A nanobody against an Aureispira NlpC/P60 domain-containing protein

The surface this nanobody covers on its target, an NlpC/P60 domain-containing protein from Aureispira, is made mostly of loops, with some strand and helix alongside. The target sequence may be just one domain of the protein. All structures and effects on binding described here come from a predictive model, and none has been measured in a laboratory.

Target sequence: MQKSTVNLFVLLISSLLFFNSCQTTRSTSTSTKYKKVSAETALRQGLIKDAEKYKGIKYKYAGKDPKGFDCSGFTYYVCSKHDIKLSGNSGSQSKQGTEVPISKVKPGDLLFFGRNGRAGKIQHVGIVYKNTSEGLYMIHSSSKRGIVIDNVTSSKYWKPRLLFAKTVLDLKGKS

Starting nanobody: EVQLVESGGGLVQAGGSLRLSCVASGITFFGYTMAWYRQPPGNERDWVATINELGTDYADSVKGRFTVSRDNAKNTLYLQMNSLEPEDTATYYCWDFVRSIWGQGTLVTVSS

This is the structural model for those sequences.
């Protein structure tokens, strides 16, 4: 009777250990990737929602706050709300972050524009608003229209001036 | 160190064709936006062609004669030059927009 009771307790302990092992064997690698993607998506959505608040704000040369924005002042201000520090001008901003293929840009990525005749000269920056089969859209401070949403891929003005794209999300939390 | 190296320049008769290549060393992939520029003797560098994922664009002076292309598997940028004219005589450079680096240049001379 005592040997049978001891064997029963050992079996119960083994069962508890198996249950604990199953709970701790969650796919950490898959969970880590999933969590990163979800957190990134939330950040991108937050950036765009913040950017939308300023639609219609007028353009202001060297403007960096809601009293008026220039192109890089707008990207600077919106990104600063999310602990992403950008340089004060579009040329310097174009050196930050990591290049993203234009076909793979996501909301919150930056688009850099210039003329082909001026290698290395960046003349404008905008924030990717959406990238769908309907087109690549940006929200940006236009010198004539203030903060607006434009379709880049259908624009005779913006499409030929689009040089490259950057993600700046890898700058979050880095002073 | 990252370097861009152009090749394929040389002497060619007017009306002829030439293909330039640009390869990178020290990296496994170019930036997604690359360009060709040229510097005629005694002049500034002029834009020739740009390629990115949205397509290609050309200076008016070379439209219909020049074609920019790239082979990402070989990490190589190309410029096919057809119907060459003496005015195409220049040193040709490739440019990486993101990295802001020039190649070493390759000389093209088009004789009458």
């Amino acid at each position: 009777m005592q040997k049978s009771t001891v064997n029963l307790f050992v079996l119960l302990i083994s069962s508890l250990l198996f249950f604990n092992s199953c709970q701790t064997t969650r796919s950490t690698s898959t969970s880590t990737k999933y969590k990163k993607v979800s957190a990134e998506t939330a950040l991108r959505q937050g950036l765009i929602k913040d950017a939308e608040k300023y639609k219609g704000i007028k353009y202001k040369y060297a403007g960096k706050d809601p009293k008026g924005f220039d192109c890089s002042g707008f990207t600077y201000y919106v990104c600063s709300k999310h602990d992403i520090k950008l340089s004060g001008n579009s040329g310097s901003q174009s050196k930050q972050g990591t290049e993203v293929p234009i076909s793979k840009v996501k909301p919150g990525d930056l688009l850099f524009f210039g003329r082909n005749g001026r290698a290395g000269k960046i003349q404008h920056v905008g924030i990717v608003y959406k990238n769908t089969s309907e087109g690549l859209y940006m929200i940006h401070s236009s010198s004539k229209r203030g903060i607006v949403i434009d379709n880049v891929t259908s624009s005779k003005y913006w499409k030929p001036r689009l040089l490259f794209a950057k993600t700046v999300l890898d700058l979050k939390g880095k002073s | 160190e990252v370097q861009l190296v152009e090749s394929g320049g040389g002497l060619v008769q007017a009306g002829g064709s030439l293909r330039l290549s640009c390869v990178a060393s020290g990296i496994t992939f170019f930036g997604y936006t690359m360009a060709w520029y040229r510097q005629p003797p005694g002049n500034e560098r002029d834009w020739v062609a740009t390629i990115n994922e949205l397509g290609t664009d050309y200076a008016d002076s070379v439209k219909g004669r020049f074609t920019v292309s790239r082979d990402n598997a070989k990490n190589t940028l190309y410029l096919q030059m057809n119907s060459l004219e003496p005015e195409d005589t220049a040193t040709y450079y490739c440019w990486d927009f993101v990295r802001s680096i020039w190649g070493q240049g390759t000389l093209v001379t088009v004789s009458s």

Residues are numbered sequentially along each chain, with no antibody numbering scheme. Every edit is to the binder. Each variant is made from the current lead and compared with it, beginning with the starting design.

What happens with Leu54Phe in CDR2 and Arg99His in CDR3?

Result: The variant scores below the current lead. Phe54 keeps the leucine's contacts with target Ile102 and Lys159 and adds Leu162, while His99 hydrogen-bonds to target Glu99. However, binder Tyr32 and Tyr37 lose hydrogen bonds to target Glu99 and Asn116 respectively. These losses may outweigh the gains, but neither edit can be singled out.

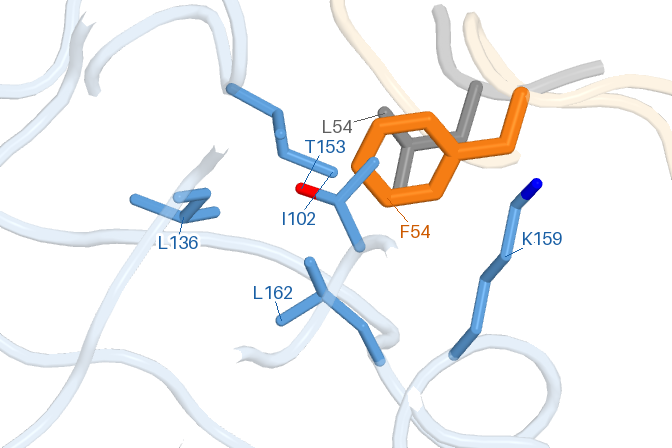
Leu54Phe beside target Ile102, Lys159 and Leu162, with the old side chain gray, the new one orange and target residues blue. Dashes in these pictures mark polar contacts in a single prediction; the description keeps to bonds found in a majority of the models.

How does Leu54Ala fare?

Result: It scores far below the current lead, and the model cannot place it reliably. Leucine lies against target Ile102 and Lys159. Alanine's methyl group is probably too short to cover that nonpolar surface.

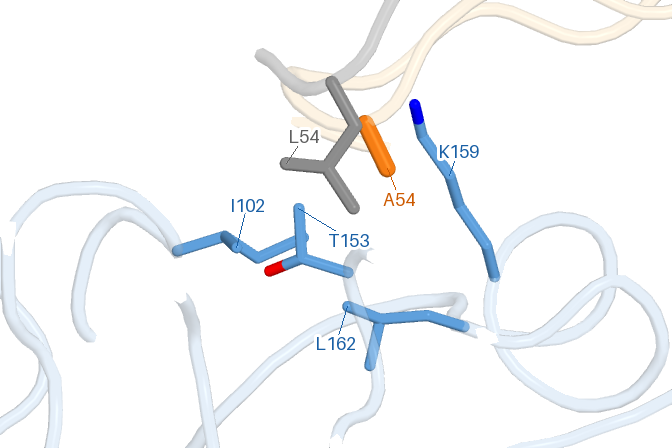
Leu54Ala near target Ile102, Thr153, Lys159 and Leu162.

What comes of Leu54Asp with Phe97Leu in CDR3?

Result: This pair scores far below the current lead, with no dependable binding arrangement. Aspartate would bring a charge next to target Ile102, and leucine removes the ring that rests on target Leu163 and Phe164. Either could be costly.

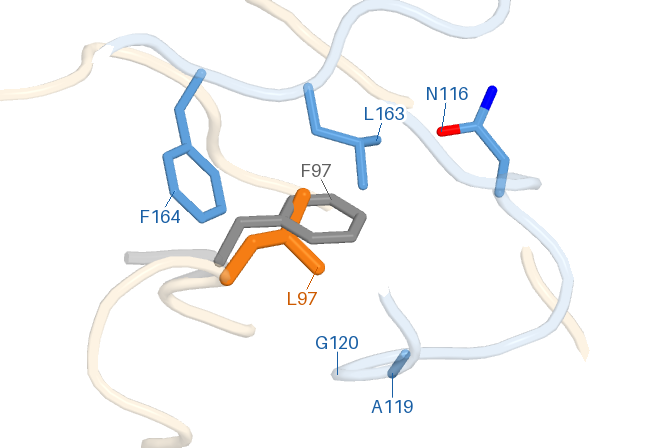
Phe97Leu laid onto the earlier design's pose, near target Leu163 and Phe164.

What about Glu53Pro in CDR2, with Phe97Tyr, Val98Ala and Arg99His?

Result: The variant scores above the current lead and replaces it, carrying all four edits forward. Pro53 trades the glutamate's hydrogen bonds to target Ile102 and Ser103 for nonpolar contact with Ile102. Tyr97 keeps target Leu163, leaves Phe164, and gains Ala119, Gly120 and a hydrogen bond to Asn116. Ala98 still meets target Phe164, while His99 only grazes Glu99.

In CDR1, Gly31 and Thr33 gain hydrogen bonds to the target backbone at Ile102 and Leu162 respectively, although binder Leu54 slips off Ile102. The credit cannot be divided among the edits.

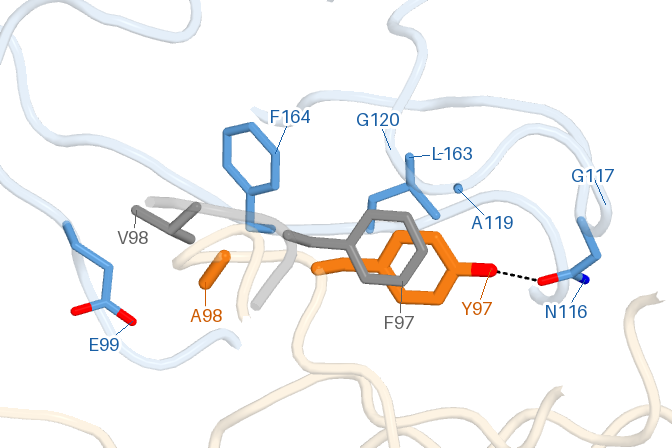
Phe97Tyr and Val98Ala among target Asn116, Ala119, Gly120, Leu163 and Phe164.

What do Leu54Phe and Ser100Lys in CDR3 do together?

Result: They score above the current lead, and both are kept. Leu54 touches target Val152 and Lys159 in this background, whereas Phe54 spreads across Ile102, Leu136, Thr153, Lys159 and Leu162. Lys100 merely brushes target Phe164, where serine had no lasting contact. Better filling of a largely hydrophobic patch is a plausible explanation, though the ring is not tested alone. Its earlier appearance in a weaker-scoring variant suggests that context matters.

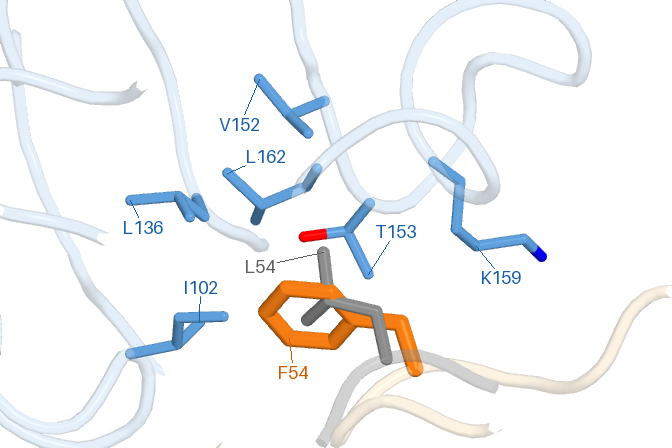
Leu54Phe among target Ile102, Leu136, Val152, Thr153, Lys159 and Leu162.

How does the design respond to Thr33Tyr in CDR1 and Trp95Thr in CDR3?

Result: It scores far below the current lead, and its placement becomes uncertain. Thr33 hydrogen-bonds to the backbone of target Leu162 and Leu163, a close fit that a bulky tyrosine may not manage. Shrinking Trp95 also removes the ring that covers target Ala119.

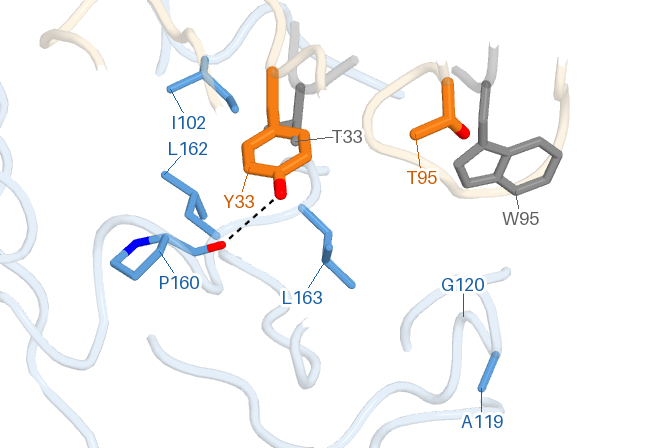
Thr33Tyr and Trp95Thr near target Ala119, Leu162 and Leu163.

Where do Phe54Tyr, Asp57Leu, Tyr97Leu and Lys100Glu leave the design?

Result: They leave it scoring far below the current lead. Tyr54 retains most of the phenylalanine's partners but loses target Leu136. In CDR2, Leu57 rests on target Pro160 as aspartate did, while in CDR3 Glu100 makes no persistent contact. Leu97 loses target Gly120 and the hydrogen bond to Asn116, and binder Thr50 also lets go of Asn116. Weaker anchoring on that loop may contribute.

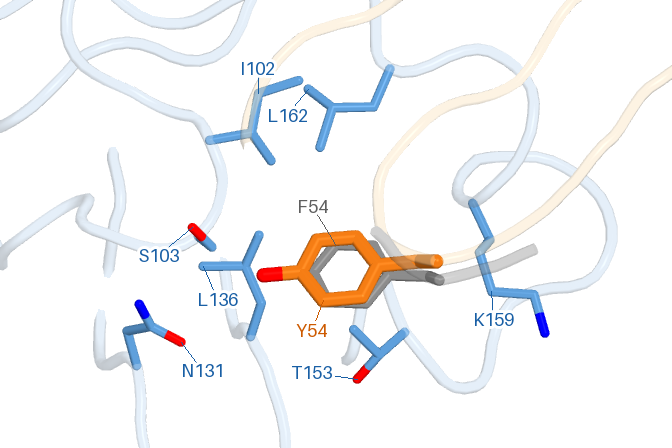
Phe54Tyr beside target Ile102, Leu136, Thr153, Lys159 and Leu162.

What is the effect of His99Arg with Lys100Trp?

Result: The pair scores below the current lead. Arginine, like histidine, only skims target Glu99. Trp100 settles against target Gly120 in place of the lysine's faint contact with Phe164. These small shifts do not explain the drop.

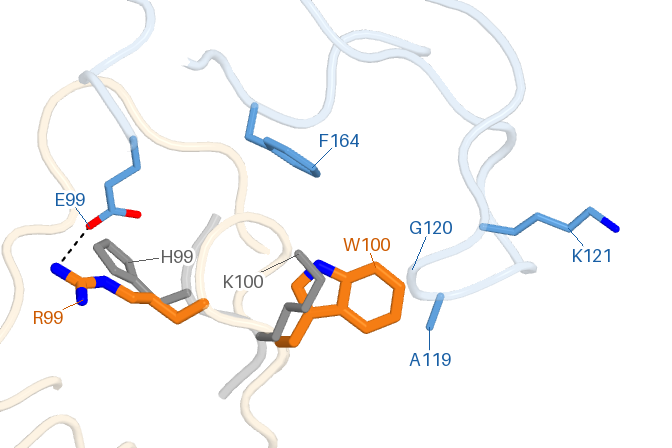
Lys100Trp and His99Arg near target Glu99, Gly120 and Phe164.

How does Thr28Pro in CDR1 compare?

Result: It scores level with the current lead and is not adopted. Neither residue stays in contact with the target, and the loop appears to tolerate proline's restricted backbone.

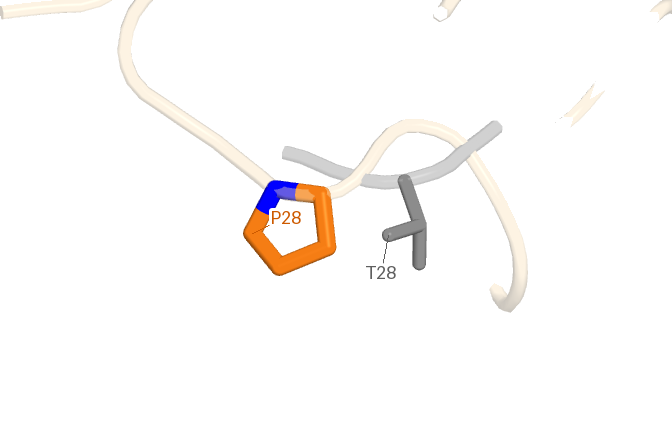
Thr28Pro, with no target residue close enough to be drawn.

What follows from Tyr32Asn in CDR1, Pro53Glu, Phe54Leu and His99Arg?

Result: This combination scores below the current lead. Glu53 restores hydrogen bonds to target Ile102 and Ser103, and Arg99 forms a salt bridge with target Glu99. Asn32 keeps a hydrogen bond to Glu99 but loses the tyrosine's contact with target Pro101, and Leu54 gives up target Leu136 and Thr153. The added polar links may not repay the lost packing, since charged groups are already well satisfied by water.

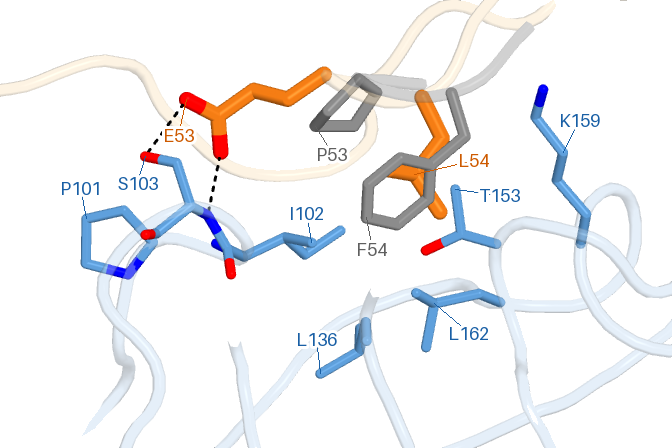
Phe54Leu and Pro53Glu near target Ile102, Ser103, Leu136, Thr153 and Leu162.

What happens with Phe30Met, Thr50Ile, Phe54Asp and Ala98Phe?

Result: The variant scores far below the current lead, and no trustworthy complex emerges. In CDR1, Met30 replaces a ring lying on target Ser103. Ile50 in CDR2 lacks a hydroxyl to offer target Asn116, Asp54 brings charge to the hydrophobic patch, and Phe98 adds bulk near target Phe164. Any of these could contribute.

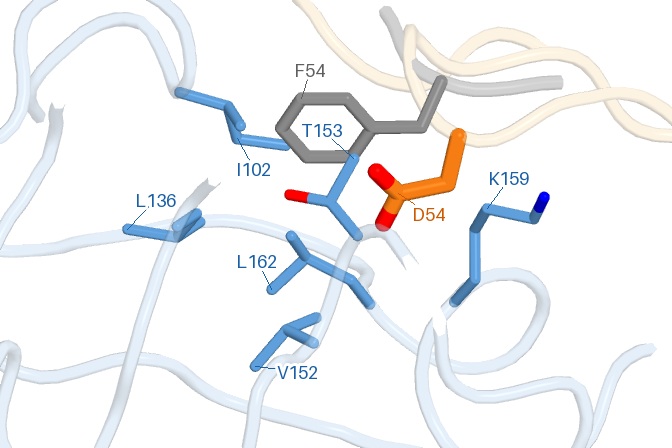
Phe54Asp laid onto the earlier design's pose, near target Ile102, Leu136 and Leu162.

How do Thr33Ile, Asn52Thr, Tyr97Ser and Ala98Glu fare?

Result: Together they score far below the current lead, leaving the binder's position unresolved. The edits replace residues that hydrogen-bond to the target: Thr33 to Leu162 and Leu163, Asn52 in CDR2 to Lys159, and Tyr97 to Asn116. Glu98 also puts a charge near target Phe164. The individual costs are unknown.

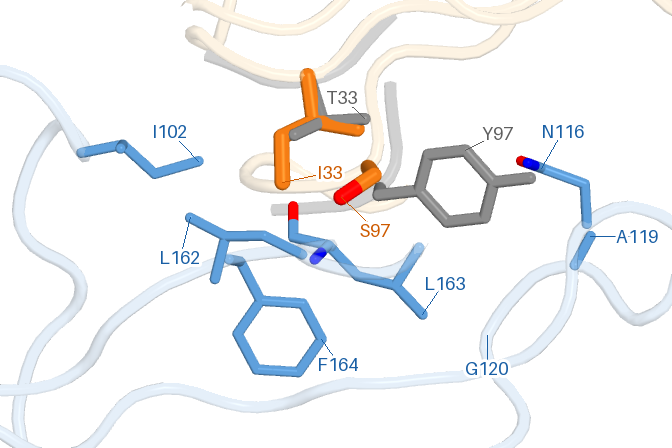
Tyr97Ser and Thr33Ile laid onto the earlier design's pose, near target Asn116, Leu162 and Leu163.

What does Tyr97Leu do on its own?

Result: It scores far below the current lead. Leucine still touches target Gly120 and Leu163 but loses Ala119 and the hydrogen bond to Asn116. Binder Tyr32, Tyr37 and Trp102 also lose contacts, with target Glu99, Gly117 and Ala119 respectively. Phenylalanine serves here in the starting design without a hydroxyl, so the flat ring itself probably helps seat the binder. This edit could account for much of the earlier drop with Phe54Tyr, Asp57Leu and Lys100Glu.

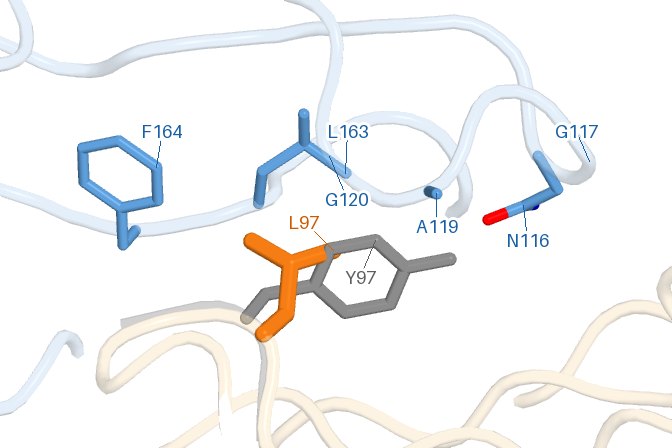
Tyr97Leu among target Asn116, Ala119, Gly120 and Leu163.

What is the outcome of Met34Ile in CDR1?

Result: The variant scores above the current lead and takes its place. Neither side chain has a stable contact with the target. In the binder's framework, Trp47 gains a hydrogen bond to target Asn116, while Tyr37 loses one to the backbone of Ala119. Isoleucine may alter the nanobody's internal packing, but the contacts alone do not explain the gain.

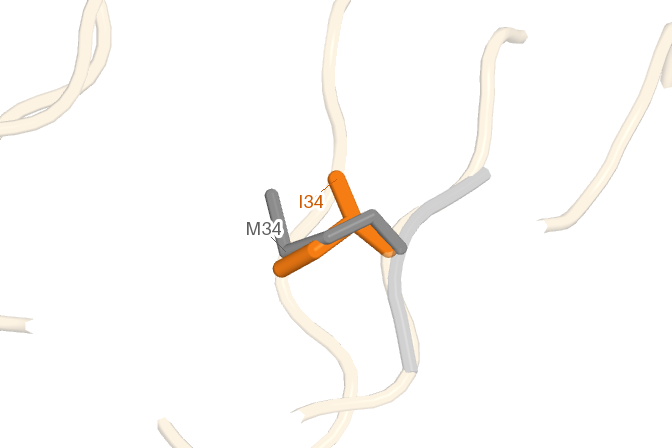
Met34Ile, with no target residue close enough to be drawn.

What do Pro53His and Phe54Leu bring?

Result: The pair scores about even with the current lead and is not carried forward. His53 keeps target Ile102 and adds Ser103, while Leu54 retains only Lys159. Binder Tyr37 regains its hydrogen bond to target Ala119, and Asn52 loses its bond to Lys159. Gains may offset losses, and phenylalanine at 54 appears replaceable in this setting.

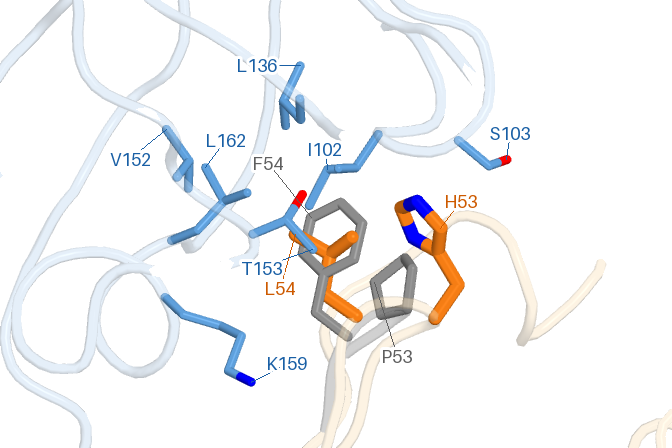
Phe54Leu and Pro53His near target Ile102, Ser103 and Lys159.

What comes of Gly31Ser, Pro53Leu, Tyr97Gln and Lys100Asp?

Result: This set scores far below the current lead, without a credible docked structure. Gln97 removes the ring lying on target Gly120 and Leu163, a likely cost given Tyr97Leu. Ser31 and Leu53 may disturb the backbone hydrogen bond and packing at target Ile102, and Asp100 reverses a charge at the interface's edge. Their effects are not separated.

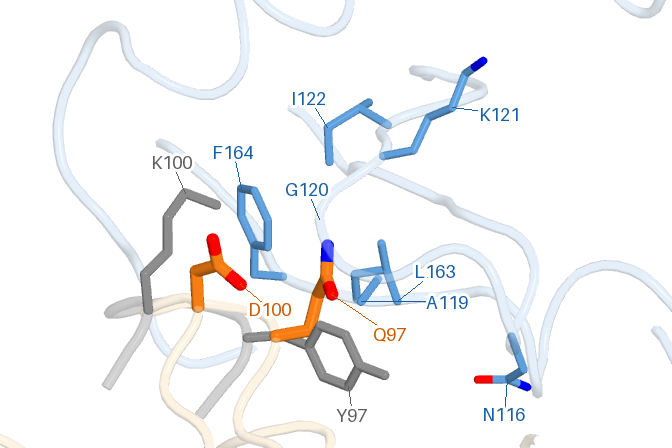
Tyr97Gln and Lys100Asp near target Asn116, Gly120, Leu163 and Phe164.

The best design overall is the lead established by Met34Ile, which also carries Glu53Pro, Leu54Phe, Phe97Tyr, Val98Ala, Arg99His and Ser100Lys. It scores far above the starting nanobody, and its interface is predicted with confidence.

Final sequence: EVQLVESGGGLVQAGGSLRLSCVASGITFFGYTIAWYRQPPGNERDWVATINPFGTDYADSVKGRFTVSRDNAKNTLYLQMNSLEPEDTATYYCWDYAHKIWGQGTLVTVSS

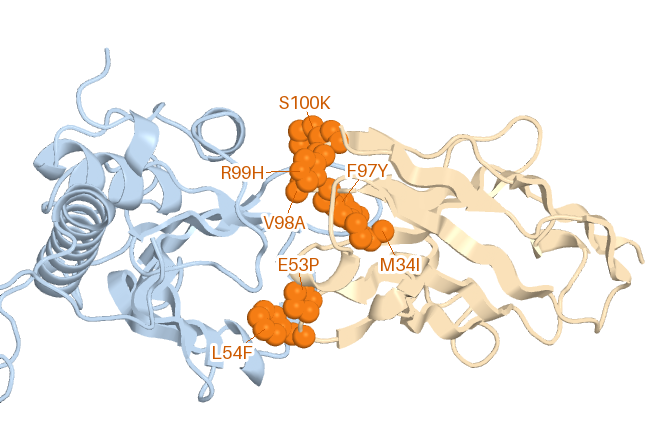
The whole final complex, with the target pale blue, the binder pale orange and side chains that differ from the start as orange spheres.

For this target, the predictions favor an aromatic ring at binder position 97, with tyrosine lying on target Gly120 and Leu163 and hydrogen-bonding to Asn116. At binder position 54 they favor a large hydrophobic side chain for the patch around target Ile102, Lys159 and Leu162. Phenylalanine covers it most broadly, though leucine can serve. Isoleucine is preferred to methionine at binder position 34, away from the interface.

In the best model, binder Gly31, Thr33 and Asn52 hydrogen-bond to the target backbone, while Tyr37, Trp47 and Thr50 hold the target loop at Asn116 and Gly117. Binder Tyr32 covers target Glu99 and Pro101, Pro53 meets Ile102, and Ala98 meets Phe164. None of these binder residues is tested alone, so keeping them is a cautious choice.

The predictions argue most clearly against alanine at binder position 54 and leucine at 97. From combined edits only, they also discourage aspartate at 54, serine or glutamine at 97, and replacing Thr33 with a bulkier or nonpolar residue. Extra polar contacts at the expense of packing bring no predicted advantage here.